How can a small helical protein hold a surface where greasy and polar groups lie side by side? That is the problem posed by this site on a DUF1905 domain-containing protein from Bacteroidota. Its strands, loops and helices mix aromatic rings, which favor burial, with amides and charges, which need hydrogen-bond partners once water is displaced. All structures and binding effects here are predictions from modelled interfaces, and none is measured.

Target: MTHHFKAKIYKIGINWAVDVPASIVQEMIPEKGYIRIKGQINGFEFIQTLVPVKNAPYRLFVNLIMMKGGKTALGETAAFTIAQNHTIVEQIYPMPAILDQELTKHQLHDQFNLLSASRRKDVFKYLSYLKTEETIKKNIDKLMVQLHNKDKNARIP

Starting minibinder, 63 residues: MMTIREILDEIEDAFEEGDFKRVDELEEQLKEKMGDPEMAYSLKIAIMNGLPEFTEEFKKRVN

The predicted pose of the binder on its target:
Amino acid sequence: MTHHFKAKIYKIGINWAVDVPASIVQEMIPEKGYIRIKGQINGFEFIQTLVPVKNAPYRLFVNLIMMKGGKTALGETAAFTIAQNHTIVEQIYPMPAILDQELTKHQLHDQFNLLSASRRKDVFKYLSYLKTEETIKKNIDKLMVQLHNKDKNARIP
Amino acid sequence: MMTIREILDEIEDAFEEGDFKRVDELEEQLKEKMGDPEMAYSLKIAIMNGLPEFTEEFKKRVN
């Protein structure tokens, strides 16, 4: 079920947020008060978690990626579409199939798994932002060289 | 005894796992460690909502 609303982006502390209409939140099911959503800001896709606020509307926090992708800024009104996200959370940045294939081909899964969970996530995240197979392959090749050399701090770009 | 940086790292891991109970427990520890409940809340929110460049720079400065 997809909901539509417009809201002004405001600053609160070090963060940016919009208020989500109570009528929309009432149709969602919280987990310990939090609500996982997926949606669009001015047509730019995002995944976020709505945060409860005591005696106030739920907040949808807006990060730099959303601001750039939605071509908007602090103090502007943006158009939102949102739906509750029931996707399993450990799958937010899955390993790309081509990376899995290359790690298998070069027998480097064990070496890749020596990287921290945060470093592995950053690799998946960066690859997910690349737009062409050529650029994806170039970055994977750079990573393979580092892993082959047993670099415990291997990374991309 | 965890440092502020270690608590922030654990909040990120707990959030990515969907363990919101653990996220809130870690926020309470962060509040006690920092002595600034509003900043602790703001840092939890920043980690949950994907401000990694800003959050990573802050983690370096508090540790």

Each step mutates the binder and is compared with the running best, initially the starting design.

## Step 1: helices 1 and 3

Q: Is binding predicted to be lost with p.Phe15Tyr, p.Glu17Phe and p.Ser42Asp?

A: No, it's gained, and this becomes the running best. Binder Tyr15 still packs against target Thr49 and adds a hydrogen bond to it. Position 17, which only grazed target Val89, now lays a ring against target Lys125, Tyr126 and Tyr129. Binder Asp42, like the serine, contacts target Ile14 and bonds through its backbone to target Asn15. The pose shifts, and binder Glu16 loses its salt bridge to target Lys121. No mutation can take sole credit.

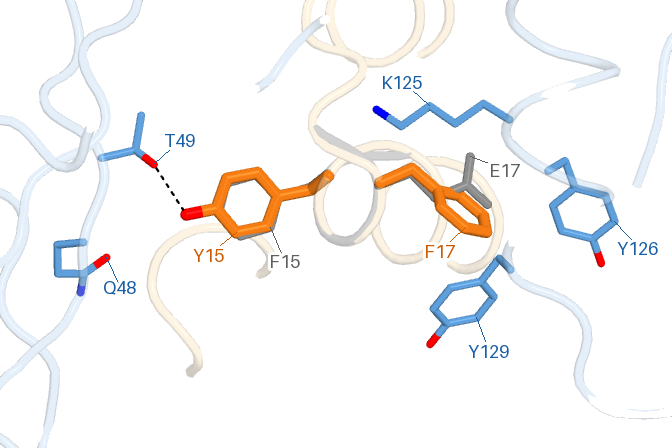
The p.Glu17Phe and p.Phe15Tyr sites, old binder overlaid on the new pose, with old side chains gray, new ones orange, and target Gln48, Thr49, Lys125, Tyr126 and Tyr129 blue. Each close-up shows one of several predicted models, with close polar atoms joined by dashes; some don't hold up in repeat predictions, and the text doesn't count them.

## Step 2: the first loop

Q: Does p.Asp19Lys confer improved recognition of the target in the model?

A: No; predicted recognition is about the same, so the running best stays. The aspartate had no lasting contact, and the lysine merely brushes target Asp122. Opposite charges probably gain little from so glancing an encounter.

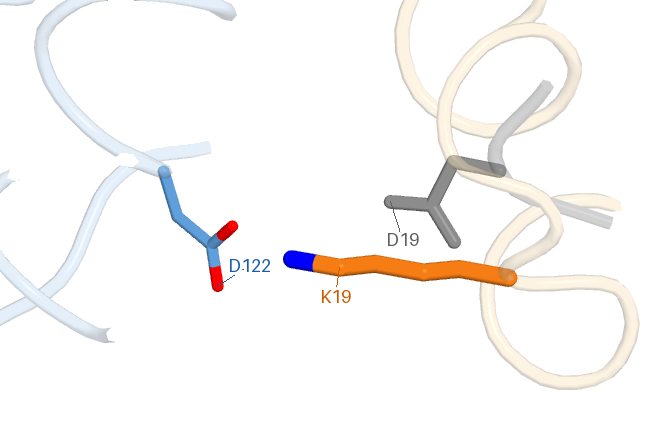
The p.Asp19Lys site with target Asp122.

## Step 3: helices 1, 2 and 3

Q: With p.Tyr15Asp, p.Arg22Ser and p.Tyr41Arg, is predicted binding tightened or loosened?

A: Loosened, by the look of it, and the set is dropped. Binder Asp15 keeps the hydrogen bond to target Thr49 but loses the packing. Position 22 stays out of contact, and position 41 gives up its faint touch on target Val51 and Phe61. The pose shifts, moving binder Phe17 from target Tyr126 and Tyr129 to Lys121. The Glu16 salt bridge returns, but apparently cannot repay the lost packing.

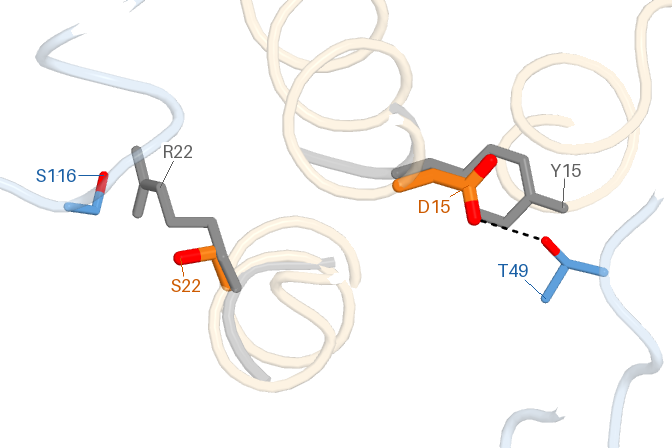
Overlay of p.Tyr15Asp and p.Arg22Ser, with target Thr49 and Ser116.

## Step 4: helix 3

Q: Do p.Asp42Lys, p.Leu43Glu and p.Asn49Val make this a weaker predicted binder?

A: Yes, far weaker, and they are discarded. The model cannot place this variant reliably, so only the old contacts offer clues. Binder Asp42 lay against target Ile14, which Leu43 grazed. Binder Asn49 packed on target Phe61 and hydrogen-bonded with Gln48, Val62 and Asn63. Valine has no side-chain amide for such a network, a plausible cause, though the new charges may also matter.

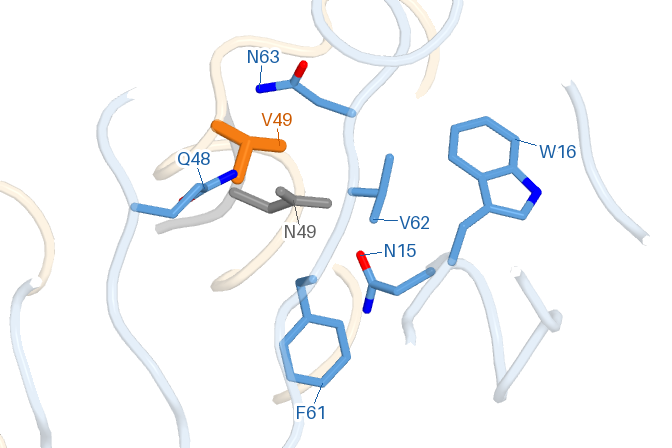
The p.Asn49Val variant overlaid on the earlier pose, with target Gln48, Phe61, Val62 and Asn63.

## Step 5: helix 3

Q: May I ask whether p.Ile45His is bad news for predicted binding?

A: Yes, very bad news, and isoleucine stays. It packed against target Asn15, Val51 and Phe61, whereas histidine keeps only the last two. The pose shifts, pulling binder Phe17 off target Tyr126 and Tyr129. A flat, polar ring probably fits this largely hydrophobic patch less well than a branched hydrocarbon.

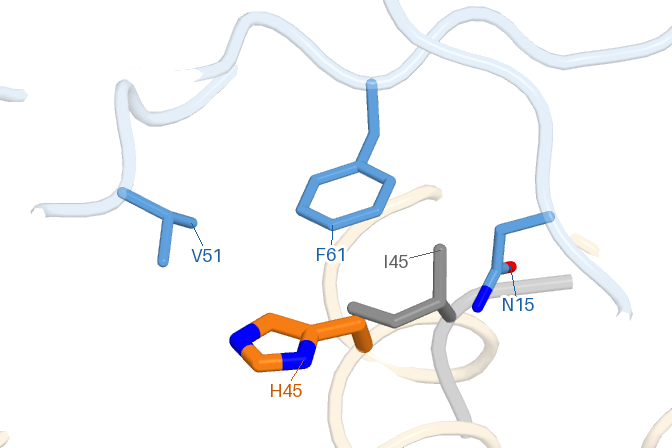
The p.Ile45His site with target Asn15, Val51 and Phe61.

## Step 6: the first loop

Q: Is binding expected to be lost with p.Gly18Gln?

A: No, it's gained, giving a new running best. Glycine scarcely reached target Glu31 and Arg36. Glutamine packs against target Arg36 and Val89 and hydrogen-bonds to the arginine, a natural donor for its amide oxygen. This seems to outweigh binder Phe17 losing contact with target Tyr126.

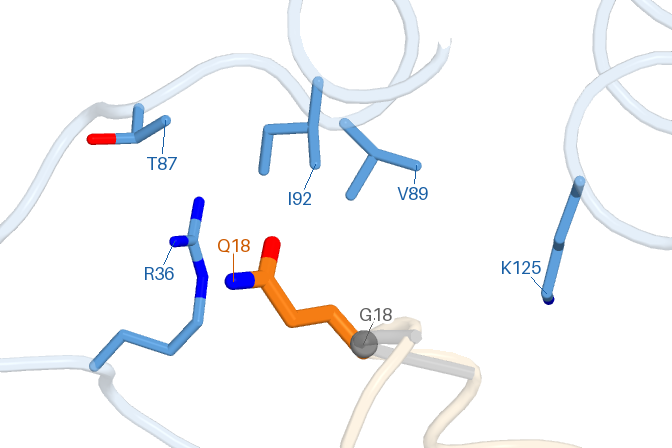
The p.Gly18Gln site with target Arg36, Thr87 and Val89.

## Step 7: helices 2 and 3

Q: Do p.Phe20Leu and p.Met48Arg confer improved recognition in the model?

A: No, predicted recognition worsens sharply, and neither is kept. No dependable pose emerges. Binder Phe20 had nestled among target Glu31, Lys32, Tyr34, Arg36 and Thr49, with binder Met48 also covering Tyr34 and Thr49. Leucine may underfill that space, and arginine may bury a charge near target Arg36; either could be responsible.

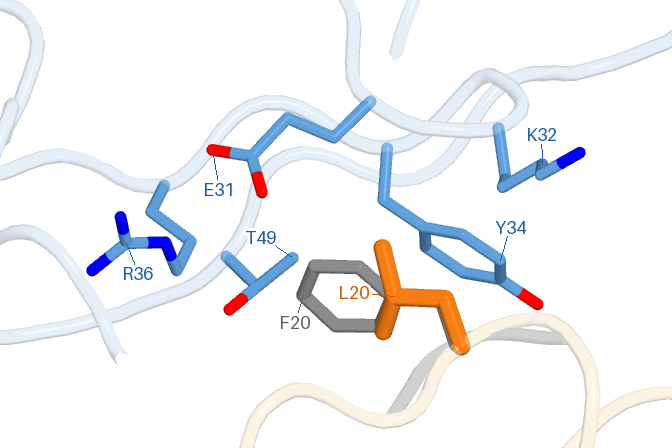
The p.Phe20Leu variant overlaid on the earlier pose, with target Glu31, Lys32, Tyr34, Arg36 and Thr49.

## Step 8: helices 1, 2 and 3

Q: With p.Asp13Trp, p.Phe20Tyr and p.Asp42His, is modelled binding tightened or loosened?

A: Greatly loosened, it seems, so the running best stands. Binder Trp13 finds target Tyr126 and Tyr129, where aspartate made no lasting contact, and His42 extends to target Ile12 and Gly13. However, binder Tyr20 and Met48 both lose target Thr49, and binder Asp24 and Asn49 lose some packing. New contacts at the edges may not compensate for a disturbed center.

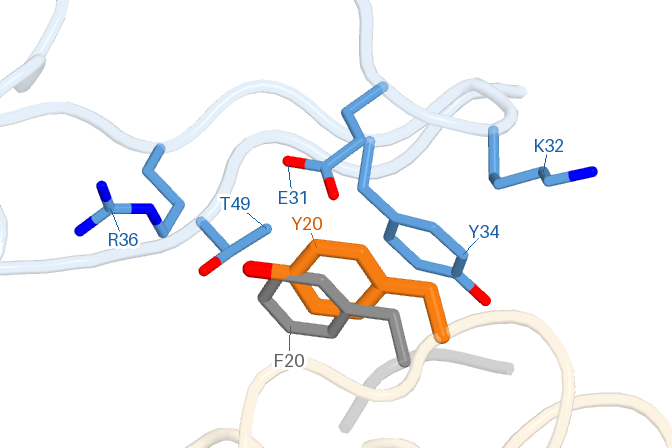
The p.Phe20Tyr site with target Glu31, Lys32, Tyr34, Arg36 and Thr49.

## Step 9: helices 1 and 4

Q: Do p.Glu16Ala and p.Pro52Thr make this a weaker predicted binder?

A: No, a stronger one, and both join the running best. Neither old residue held the target steadily. Binder Ala16 just grazes target Val89, Thr52 makes no lasting contact, and binder Asn49 loses a backbone hydrogen bond to target Gln48. The contacts do not explain the gain.

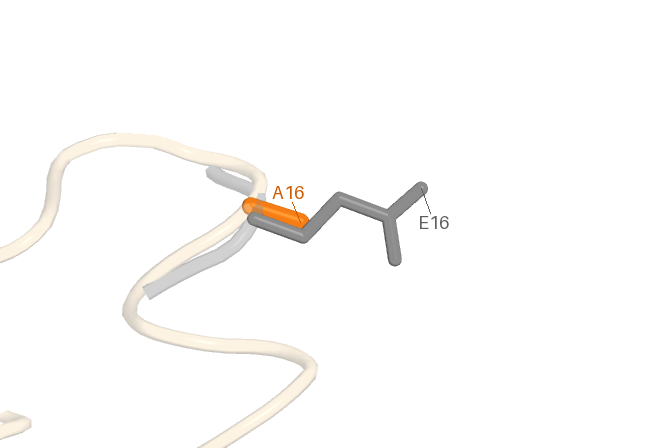
The p.Glu16Ala site, with no target residue near enough to draw.

## Step 10: helix 2

Q: If you don't mind my asking, are p.Phe20Tyr and p.Asp24Trp bad news for predicted binding?

A: Yes, very bad news, and both are dropped. Binder Tyr20 again loses target Thr49, hinting that the added hydroxyl displaces the ring. Binder Trp24 packs on target Tyr34 and Pro52 and bonds to the Lys32 backbone, but gives up aspartate's hydrogen bond to Tyr34. Tyr20 has not been tested alone, so the blame may be shared.

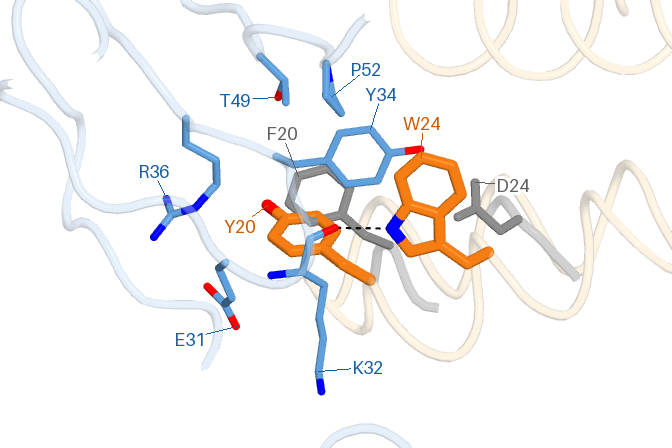
The p.Phe20Tyr and p.Asp24Trp sites with target Lys32, Tyr34, Thr49 and Pro52.

## Step 11: helix 3

Q: Is binding predicted to be lost with p.Lys44Met?

A: Yes, binding declines, and lysine stays. Its amine hydrogen-bonded to target Tyr34, which methionine hardly reaches. Binder Asp24 also stops packing on that tyrosine, and Met48 slips off target Thr49. The polar tip probably helps organize this whole cluster.

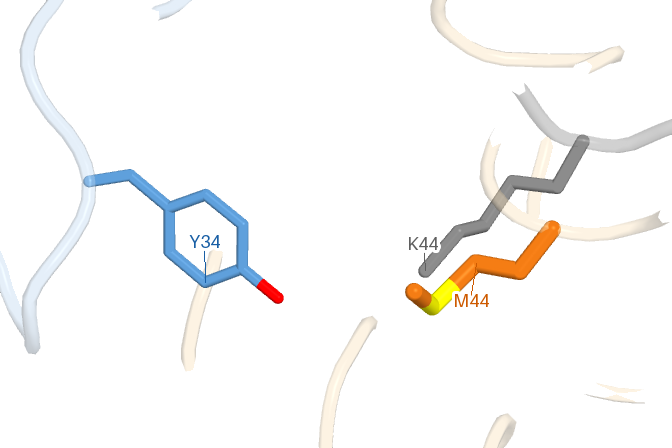
The p.Lys44Met site with target Tyr34.

## Step 12: the N-terminus and the loop after helix 3

Q: Do p.Met1Ser and p.Leu51Arg confer improved recognition in the model?

A: Yes, predicted recognition improves, and this becomes the running best. Position 1 has no lasting contact either way. Binder Arg51 keeps leucine's packing on target Asn63, adds Trp16 and hydrogen-bonds to the Ile14 backbone. Arginine suits such a spot, since it can both lie against a ring and donate to a carbonyl. The pose shifts, seating binder Phe17 against target Lys125, Tyr126 and Tyr129 again. Arg51 is the likelier contributor, though it is not isolated.

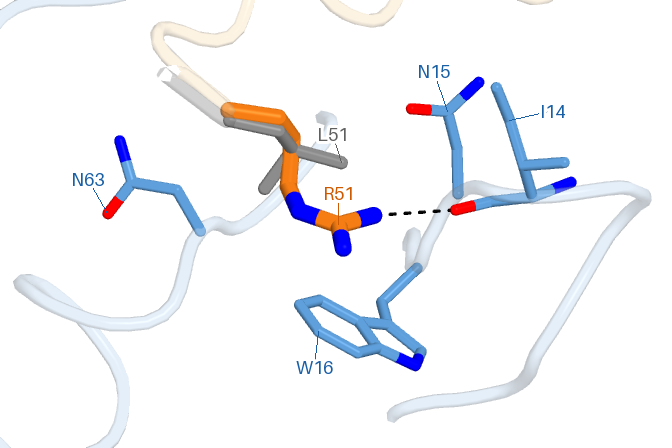
Overlay of p.Leu51Arg, with target Ile14, Asn15, Trp16 and Asn63.

## Step 13: helix 3

Q: With p.Met48Gln and p.Asn49Arg, is predicted binding tightened or loosened?

A: Severely loosened, by the look of it, and the pair is rejected. The model settles on no trustworthy pose. Glutamine puts a polar group where methionine covered target Tyr34 and Thr49. Arginine is probably too long to reproduce asparagine's bonds around target Gln48, Val62 and Asn63.

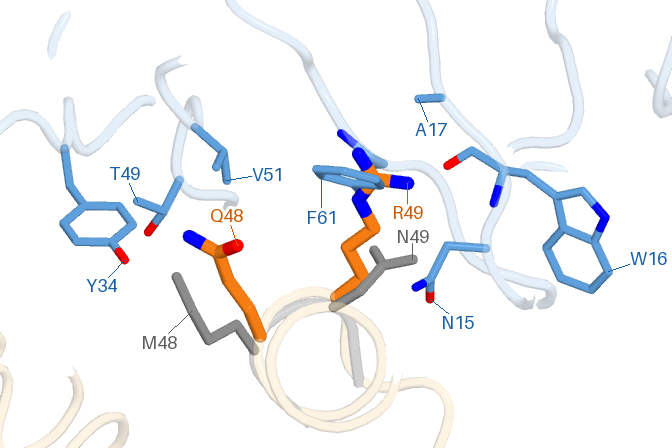
The p.Asn49Arg and p.Met48Gln variant overlaid on the earlier pose, with target Asn15, Tyr34, Thr49 and Phe61.

## Step 14: helices 1, 2 and 4

Q: Do p.Asp13Met, p.Phe20Asn and p.Glu53Tyr make this a weaker predicted binder?

A: Yes, far weaker, so none is kept. Binder Asp13 had by now come to hydrogen-bond with target Tyr126 and pack on Leu130; methionine contacts Tyr129 instead. Binder Asn20 bonds to the backbone of target Glu31 but packs only on Tyr34. Binder Tyr53 loses glutamate's contact with target Leu64, and the pose shifts. Losing the broad Phe20 ring is a likely cause, among several.

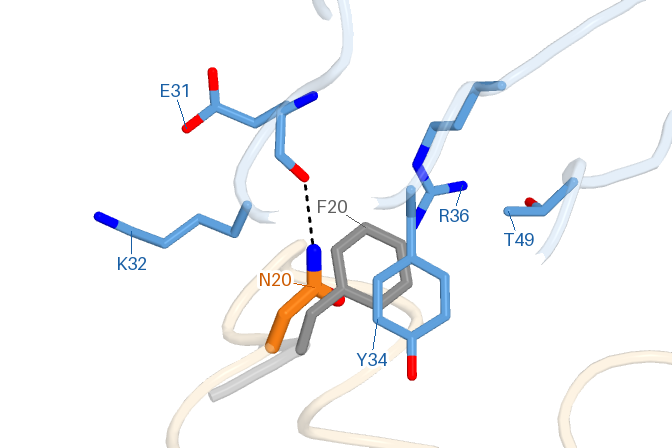
The p.Phe20Asn site with target Glu31, Lys32, Tyr34, Arg36 and Thr49.

## Step 15: helix 1

Q: Might I ask whether p.Ala16Glu and p.Phe17Leu are bad news for predicted binding?

A: Neither good nor bad, so the running best stays. The pose shifts, and both new residues only skim target Val89. Alanine's faint touch on target Tyr129 goes, as does phenylalanine's packing on Lys125, Tyr126 and Tyr129. That aromatic contact may be worth less than it looks.

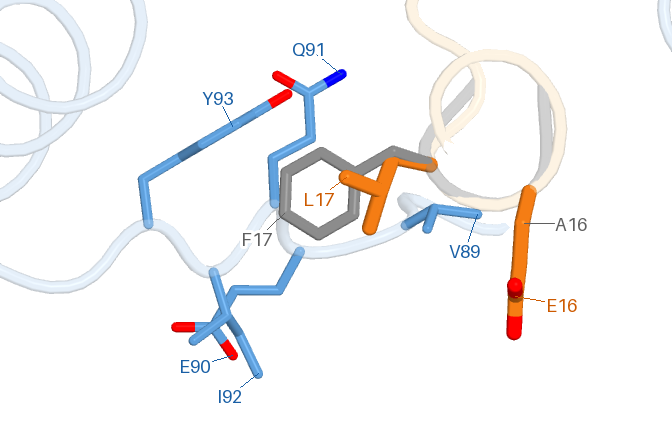
Overlay of p.Phe17Leu and p.Ala16Glu, with target Val89, Ile92 and Tyr93.

## Step 16: helix 4

Q: Is binding expected to be lost with p.Glu56Tyr?

A: No, it's preserved, with no gain to carry forward. Neither residue holds the target steadily, and a ring presumably adds little without a surface to rest on.

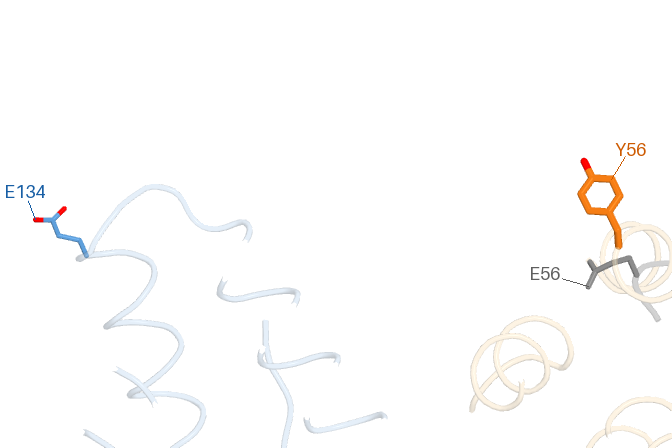
The p.Glu56Tyr site with target Glu134.

## Step 17: helices 1, 3 and 4

Q: Do p.Phe17Leu, p.Asp42Gly and p.Glu56Val confer improved recognition in the model?

A: No; predicted recognition is essentially unaffected, and the running best stays. Binder Leu17 again gives up the ring's packing, only brushing target Ile92, and position 56 remains out of contact. Binder Gly42 stops packing on target Ile14 but keeps the backbone hydrogen bond to Asn15, which needs no side chain.

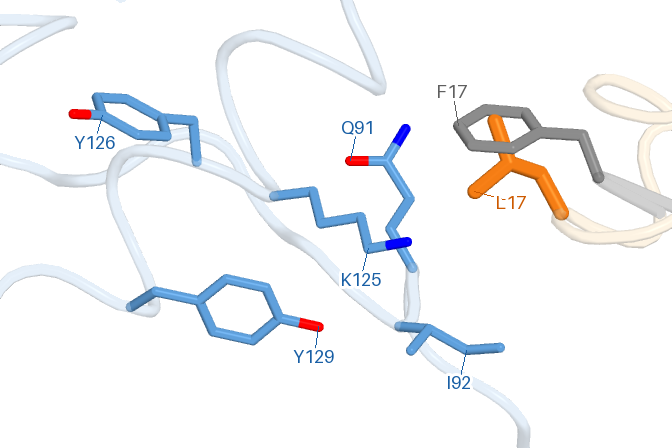
The p.Phe17Leu site with target Ile92, Lys125, Tyr126 and Tyr129.

## What the predictions favor

The best design overall comes from step 12 and carries p.Met1Ser, p.Phe15Tyr, p.Glu16Ala, p.Glu17Phe, p.Gly18Gln, p.Ser42Asp, p.Leu51Arg and p.Pro52Thr. It is predicted to bind far better than the start, with a confidently modelled interface.

Final sequence: SMTIREILDEIEDAYAFQDFKRVDELEEQLKEKMGDPEMAYDLKIAIMNGRTEFTEEFKKRVN

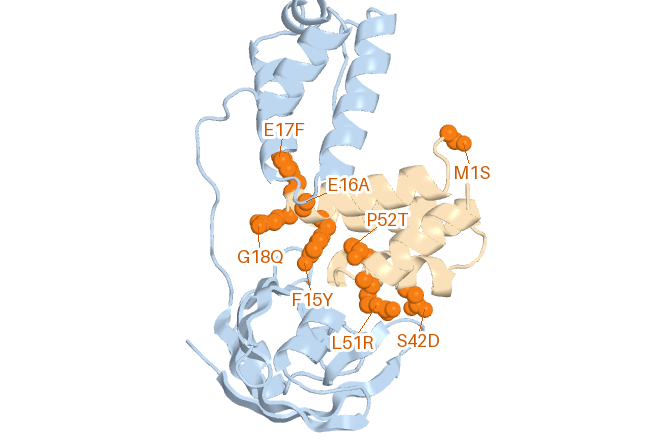
The final complex, with the target pale blue, the binder pale orange and side chains that differ from the start as orange spheres.

The predictions favor a hydrophobic center: binder Phe20 and Met48 over target Tyr34 and Thr49, and binder Ile45 against target Val51 and Phe61. Around it they favor well-placed polar groups, with binder Lys44 and Asp24 bonding to target Tyr34, and the compact amide of Asn49 by target Gln48, Val62 and Asn63. Of these, only Ile45 and Lys44 are tested singly.

At the rim, the model prefers side chains that both pack and hydrogen-bond: binder Tyr15 at target Thr49, Gln18 at Arg36, and Arg51 at Trp16 and the Ile14 backbone. Binder positions 17, 19 and 56 appear tolerant, and position 42 seems to contribute mainly through its backbone.

The predictions argue against putting polar or charged residues in the hydrophobic center and against removing the hydrogen-bonding partners of target Tyr34. Above all, avoid disturbing binder Phe20 or Asn49, since every variant that changes either is predicted to bind far worse.